Redesigning a nanobody against a Tnp1/En/Spm transposase

The target was a Tnp1/En/Spm transposase from Mesangiospermae, possibly a single domain of it.

Target sequence: MGREVTISKLAFLQSRDKHVLQLEEQHTDMRSRIKHLESLVHKLIGHHESVNKNSKKKCNLLDFSGSGKIVAEGHWSSSDPVELVHFVPLGLNATRVWVDIPRVPNASLWMPTSELHCIEDAIGTTIAWPSDKVVML

Starting nanobody: QVQLVESGGGLVRPGGSLRLSCAASGSISGLRFMGWYRQAPGKQRELVARIFSDGRTLYADSVKGRFTISRDNAKNAVYLQMNSLKPEDTAVYYCNALIDLGGFIMYWGQGTQVTVSS

Computed backbone of the complex, before any changes:
């Protein structure tokens, strides 16, 4: 079996491998920077620990259609019916939750607005969710 | 890598105005939104304003009507016009961006101090 690889073909294969390695290095670097930032945020949160003792009541948001699927990870904010979520009162049987990590980014919101249509839109802010679809962790 | 560079913070009297700027360098392919958060001493970081890639805008209840977010797509920059400033607006303001690179990554600027004081 011949092992004839032209100089052009070898250069192409080496360039492809270099590109893959560069992408892997970028991914590793981003992961390290995220970890470093998480550590700094943790230290800042520790500084305010006495003020925000229960600020991170973590929860899972289940698909409101009843599939049991987790569409987002978040944290509890309020169950007070008169509190506002984007200028609308929360109401009864609803929980105001922060959206932290999307699990199904294109999942529809239970109470969409002209500005917020899906889970992805709400990352880093609050939404109203059915209380029986908020699972405290 | 995306880097966000903020400017425009400072000291201003109540009722005054400031304009914050945030320029993104690097690739913004996959950008979903850019926005501004703030954090006052002893308080949690909160969303101030957001502008989505399709032009939708979102404001915190406490700033709606006083603050305006806008975007210059040619410069990959977002701006926050802050009018009728109150002492309660005193905080470090952070620019951020959500980018989809096969997973969502939130990028943050260094923060710029805004102080509203007599």
């Amino acid at each position: 079996m011949g092992r004839e690889v032209t100089i052009s073909k070898l250069a192409f294969l080496q360039s492809r491998d270099k590109h893959v390695l560069q992408l892997e290095e970028q991914h590793t670097d981003m992961r390290s920077r995220i970890k470093h930032l998480e550590s700094l945020v943790h230290k800042l949160i520790g500084h305010h620990e006495s003020v925000n003792k229960n600020s991170k009541k973590k929860c899972n948001l289940l698909d409101f259609s009843g599939s049991g699927k987790i569409v987002a990870e978040g944290h509890w904010s309020s169950s007070d019916p008169v509190e506002l979520v984007h200028f609308v009162p929360l109401g009864l049987n609803a929980t105001r939750v922060w959206v932290d990590i999307p699990r199904v980014p294109n999942a529809s919101l239970w109470m969409p607005t002209s500005e917020l249509h899906c889970i992805e839109d709400a990352i880093g802010t609050t939404i109203a969710w059915p209380s029986d679809k908020v699972v405290m962790l | 890598q995306v880097q966000l560079v903020e400017s425009g913070g400072g000291l201003v009297r109540p009722g005054g105005s400031l304009r914050l700027s945030c320029a993104a360098s690097g690739s913004i392919s996959g950008l979903r939104f850019m926005g501004w958060y703030r954090q006052a001493p002893g308080k949690q970081r909160e969303l101030v304003a957001r502008i989505f890639s399709d032009g939708r805008t979102l404001y915190a209840d406490s700033v709606k009507g006083r603050f305006t977010i806008s975007r210059d797509n040619a410069k990959n920059a977002v701006y926050l016009q802050m009018n009728s400033l109150k002492p309660e607006d005193t905080a470090v303001y952070y620019c951020n961006a959500l980018i989809d690179l096969g997973g969502f990554i939130m990028y943050w600027g260094q923060g710029t101090q805004v102080t509203v004081s007599s």

Nothing here was measured in a lab: the structures and the effects on binding are all a model's predictions.

1. The first mutant was D54S (residues are numbered sequentially along each chain, not by an antibody scheme), and its predicted binding fell far below that of the starting template. The binder's D54, in CDR2, had no steady contact with the target, yet with serine there the model could not place the nanobody with confidence. The contacts did not explain this, though the aspartate may have helped shape the loop.

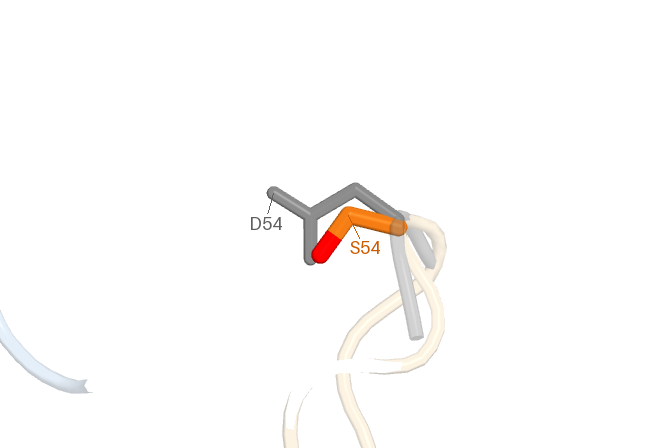
D54S laid onto the template's pose, with the old side chain gray and the new one orange; target residues, blue in these close-ups, are too distant to appear here. These views use one predicted model apiece and draw its polar contacts as dashes; some don't hold up in repeat predictions, and the text doesn't count them.

2. Carrying L58P+Y59I, the modelled complex appeared far less stable than the template. In the binder's CDR2, L58 had rested against the target's H86 and L116, while Y59 only grazed the target's F87. The mutant had no reliable binding position. Proline offers less reach than leucine and restricts the backbone, which made it a plausible culprit, but neither change was tested alone.

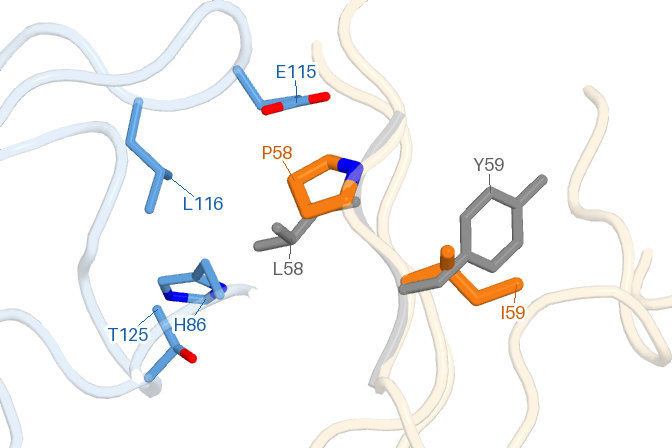
L58P+Y59I laid onto the template's pose, with the target's H86, E115, L116 and T125.

3. Against the template, R50P+R56Y was predicted to make a much poorer binder. Both CDR2 arginines had been closely engaged: R50 hydrogen-bonded to the target backbone at D121 and I123, while R56 bonded to it at E115, lay against the target's E115 and H117, and formed a salt bridge with its D121. Proline cannot donate hydrogen bonds and tyrosine has no positive charge, which probably explains why no convincing complex formed on this acidic stretch.

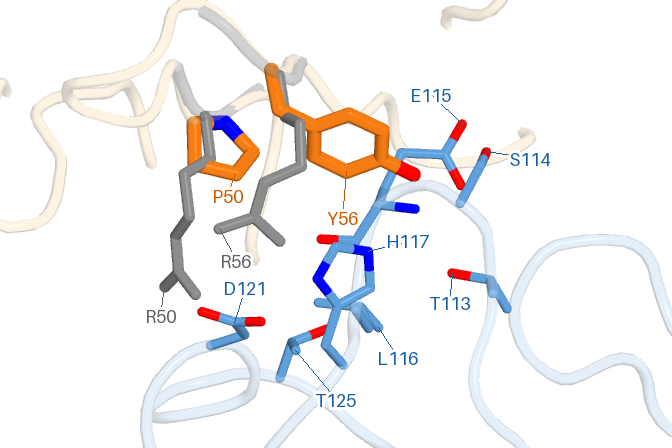
R50P+R56Y laid onto the template's pose, with target residues including E115, H117 and D121.

4. The computed effect of M106T on binding was strongly unfavorable. The binder's M106, in CDR3, had only brushed the target's I123, but the threonine version could not be placed reliably. So light a contact hardly accounted for the loss. A short, polar, branched side chain may have supported the loop less well than the long, flexible methionine.

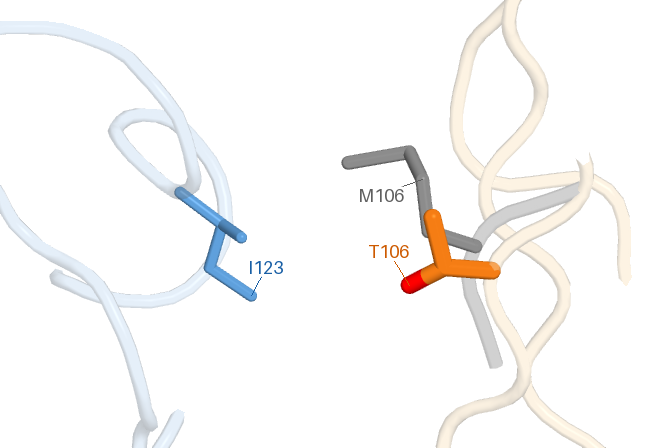
M106T laid onto the template's pose, beside the target's I123.

5. In mutant R50T+Y59K, predicted binding was greatly diminished. The binder's R50 had reached the target backbone at D121 and I123, and threonine was probably too short to do the same. Lysine at binder position 59 restored the net charge, but at a site that had only skimmed the target's F87. The model found no dependable arrangement for the pair.

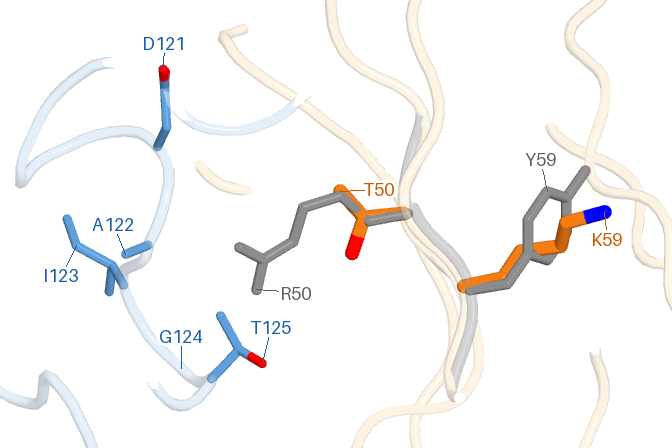
R50T+Y59K laid onto the template's pose, with the target stretch from D121 to T125.

6. With R32M+Y107W, the predicted complex looked much less stable than the template. The binder's R32, in CDR1, had formed a salt bridge with the target's E120, whereas Y107, in CDR3, had no lasting contact. Neutral methionine cannot keep that charge pairing, a reasonable explanation for the mutant's uncertain placement, although the bulkier tryptophan could also have contributed.

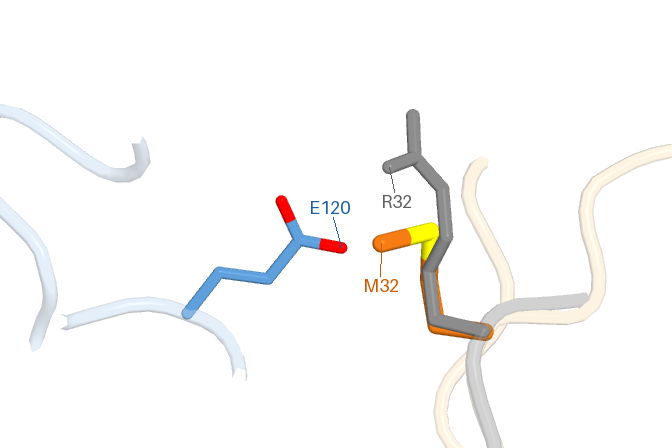
R32M laid onto the template's pose, beside the target's E120.

7. L58Y+L101Q was predicted to leave the nanobody a far poorer binder than the template. Its L58 had fitted against the target's H86 and L116, and its L101, in CDR3, had made no steady contact. No trustworthy complex emerged afterward. Tyrosine may have been the wrong size or shape for the leucine's spot, but its effect could not be separated from that of the glutamine.

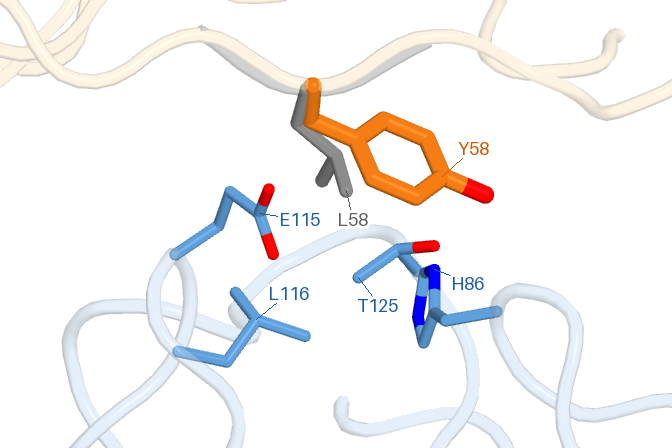
L58Y laid onto the template's pose, with the target's H86, E115, L116 and T125.

8. For T57N, the predicted effect on binding was favorable. This CDR2 residue sits between the binder's R56 and L58, and it made only glancing contact with the target's E115 as either threonine or asparagine. The contacts therefore gave no reason for the gain; perhaps asparagine better suited the local backbone shape. The T57N mutant became the template.

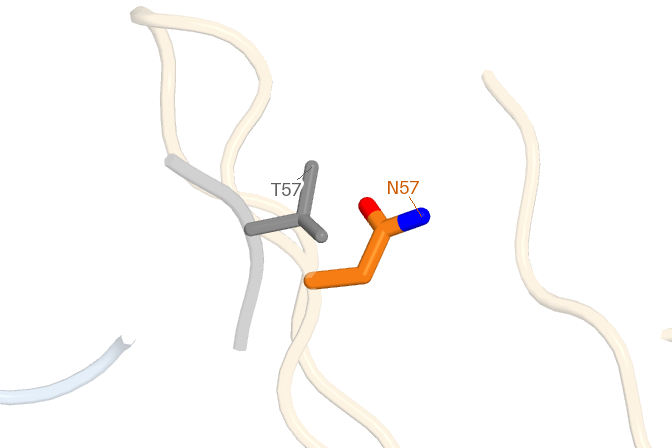
T57N in close-up, with no target residue near enough to be drawn.

9. The next mutant was R50K+Y59R, and its modelled binding dropped sharply. Lysine kept the positive charge at binder position 50, where arginine had bonded to the target backbone at D121 and I123, yet the nanobody no longer had a well-defined position. This suggested that arginine's broad, hydrogen-bonding tip mattered beyond its charge. However, the binder's Y59, in faint contact with the target's F87, was replaced too and may have shared the blame.

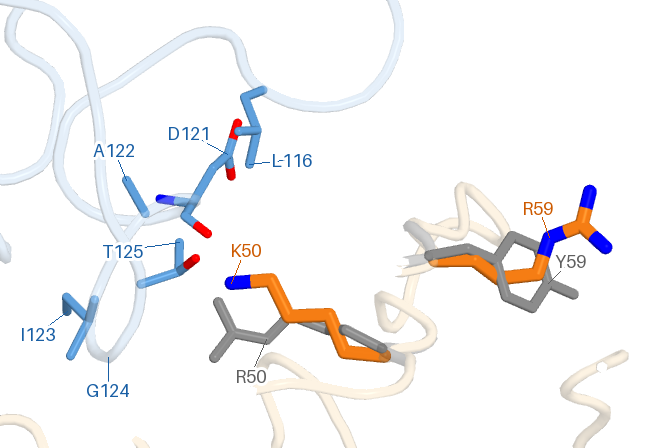
R50K+Y59R laid onto the template's pose, with the target's L116 and D121 through T125.

10. Carrying N57S+L98P, the complex appeared far less stable than the template in the model. Both binder residues had been marginal contacts, N57 with the target's E115 and L98, in CDR3, with its E120 and I123. Those touches did little to explain why the mutant could not be placed. Proline may have distorted the base of CDR3, and the serine also removed the recently gained asparagine.

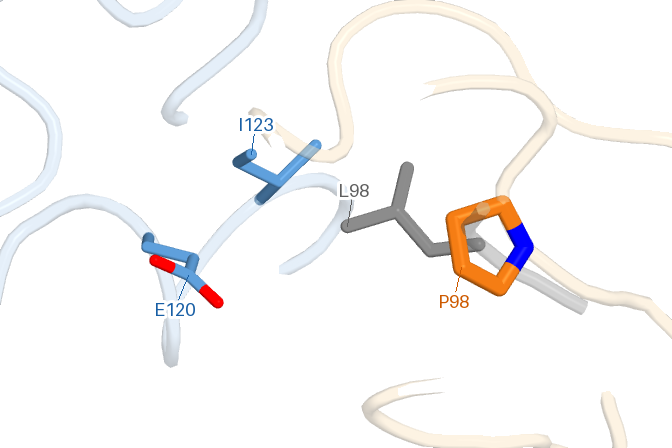
L98P laid onto the template's pose, with the target's E120 and I123.

11. Compared with the template, L101R+F104Y was predicted to give a better binder. In CDR3, F104 had lain against the target's P102, P105, E120 and I123. Tyrosine kept the packing on the prolines and E120, lost that on I123, and added a hydrogen bond to E120. An aromatic ring with a polar tip suits a patch where prolines adjoin a glutamate, so it was the likelier source of the gain. The binder's residue 101 made no steady contact before or after, though arginine could have helped indirectly. Both changes joined the template.

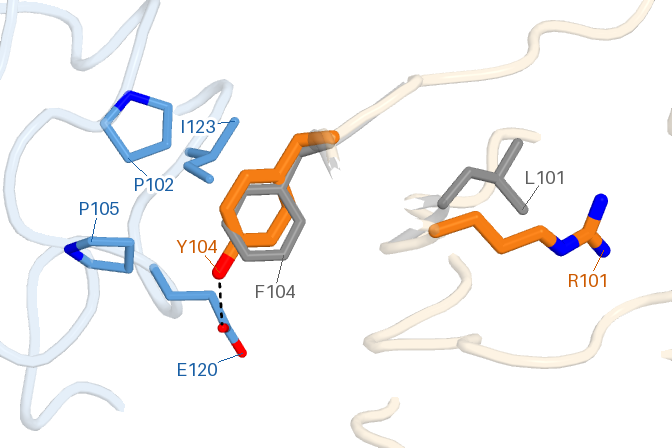
L101R+F104Y, with the old binder laid onto the new pose and the target's P102, P105, E120 and I123 drawn.

12. L58K had a strongly unfavorable effect on computed binding. In this template the binder's L58 nestled against the target's E115 and L116; with lysine, the model settled on no clear complex. A positive charge near E115 might have seemed attractive, but the result suggested that leucine's compact, nonpolar fit counted for more. Here a change at position 58 was enough on its own to cause the loss.

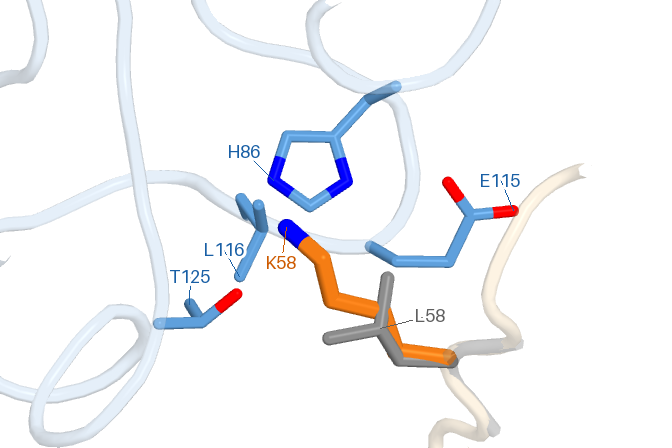
L58K laid onto the template's pose, with the target's H86, E115, L116 and T125.

13. In mutant N57T+R101G, predicted binding was diminished. The binder's residue 57 still just grazed the target's E115, and its residue 101 still had no steady partner, so the contacts left the decline unexplained. Returning to threonine undid an earlier gain, which fitted the result, but glycine may also have made CDR3 floppier. The template kept N57 and R101.

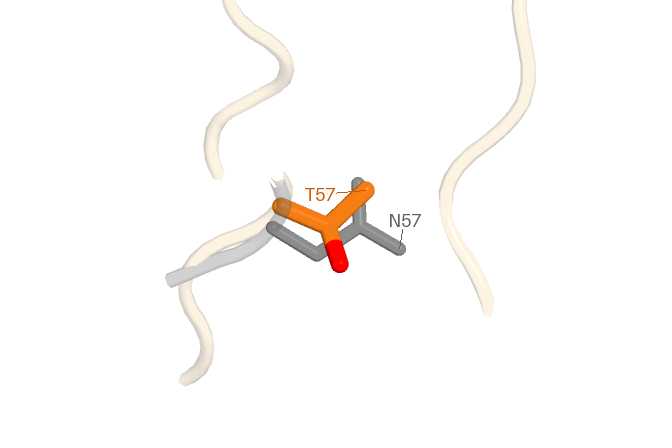
N57T in close-up, with no target residue within drawing range.

14. With Y104F+M106T, the modelled complex appeared much less stable than the template. Phenylalanine removed the hydroxyl from the binder's Y104, which had hydrogen-bonded to the target's E120, and threonine replaced the methionine that brushed the target's I123. No credible binding position remained. M106T was probably the main cause, since it had done similar damage alone, while earlier templates had formed modelled complexes with F104.

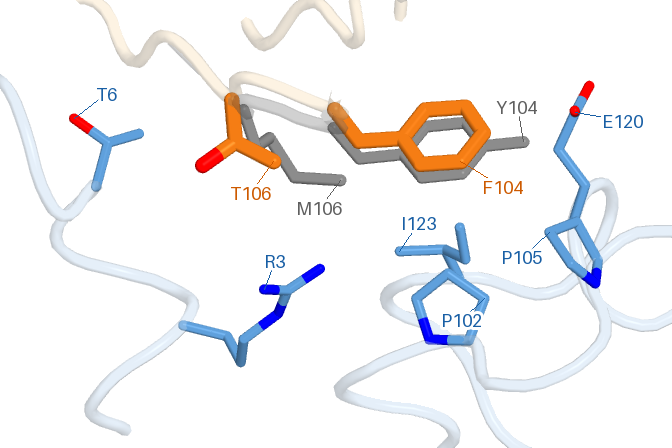
Y104F+M106T laid onto the template's pose, with target residues including P102, P105, E120 and I123.

15. D100V+G103D was predicted to make the nanobody a better binder than the template. Neither CDR3 position held a steady contact with the target before or after, but the binder's nearby Y104 gained packing against the target's I123. Moving a negative charge along the loop and replacing a flexible glycine may have settled that ring into a better position. The two changes were not tested separately, and both were carried forward.

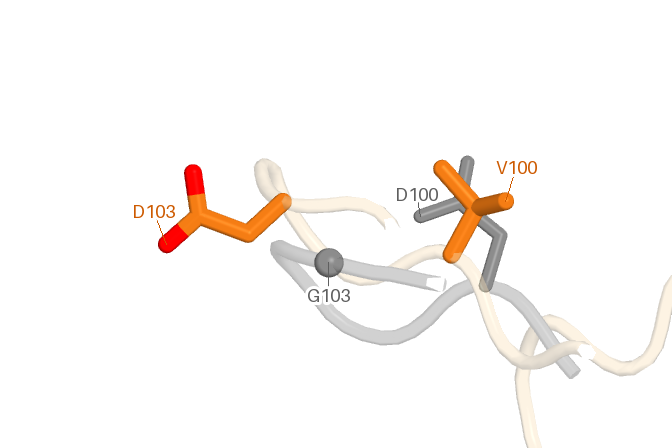
D100V+G103D in close-up, with no target residue close enough to show.

16. The predicted effect of N57D on binding was essentially nil. Aspartate at this binder position skimmed the target's E115, just as asparagine had. The two side chains have nearly the same shape, and the contact was presumably too slight for the new negative charge to cost much. The template retained N57.

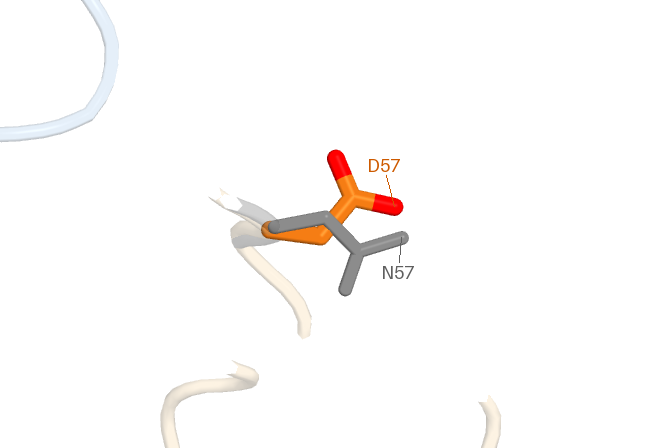
N57D in close-up, with no target residue near enough to appear.

17. In mutant L58G+L98F, modelled binding fell steeply. The binder's L58 had packed against the target's H86, E115 and L116, and glycine left no side chain to fill that space. Phenylalanine meanwhile added bulk where the binder's L98 had lightly met the target's E120 and I123. Either could have left the complex poorly defined, though the loss matched every other mutant that replaced L58. The template stayed as it was.

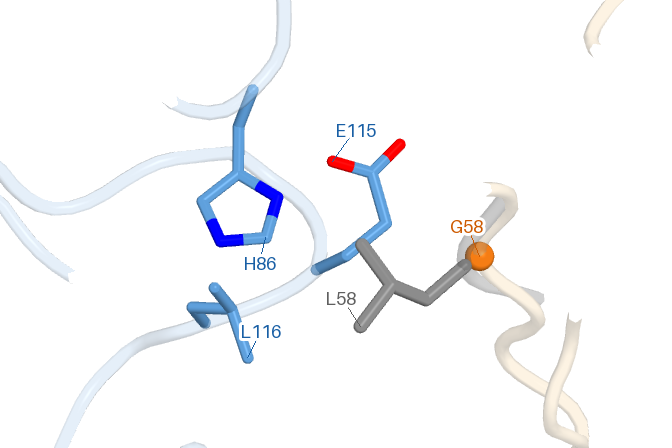
L58G laid onto the template's pose, with the target's H86, E115 and L116.

The best design overall was mutant 15, which differed from the start by T57N+D100V+L101R+G103D+F104Y. It was predicted to bind far better than the starting nanobody, and its interface was modelled with confidence.

Final sequence: QVQLVESGGGLVRPGGSLRLSCAASGSISGLRFMGWYRQAPGKQRELVARIFSDGRNLYADSVKGRFTISRDNAKNAVYLQMNSLKPEDTAVYYCNALIVRGDYIMYWGQGTQVTVSS

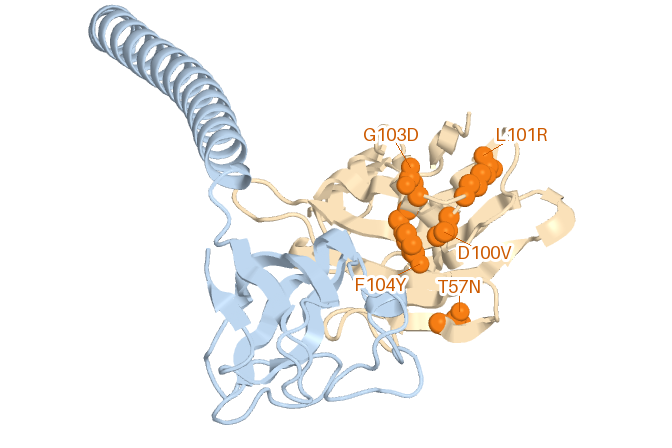
The whole final complex, with the target pale blue, the binder pale orange and the side chains that differ from the start shown as orange spheres.

For this target, the predictions favor a binder that meets the acidic stretch around E115, E120 and D121 with arginines. In the final model, the binder's R32 paired with the target's E120, its R56 paired with the target's D121 and bonded to the backbone at E115, and its R50 bonded to the target backbone at D121 and I123. Every mutant that replaced one of these fared far worse, though each carried a second change. Positions that were never varied completed the surface: the binder's F52 lay on the target's D121, and in the framework, Y37 bonded to the target backbone at G124, L47 met the target's T125, D61 its L84 and F87, and K64 its F87.

The predictions also favor leucine at binder position 58, against the target's H86, E115 and L116, and an aromatic ring at position 104, against its P102 and P105, probably best a tyrosine that can also bond to E120. At binder position 57, asparagine did better than threonine, and aspartate did about as well as asparagine. The computed gains came from keeping the core contacts while adjusting position 57 and CDR3 positions 100, 101, 103 and 104. The predictions argue against replacing the interface arginines or L58, against the prolines tried in CDR2 and CDR3, and against assuming that a residue with little contact is free to change: D54S and M106T each caused a large loss of predicted binding on its own.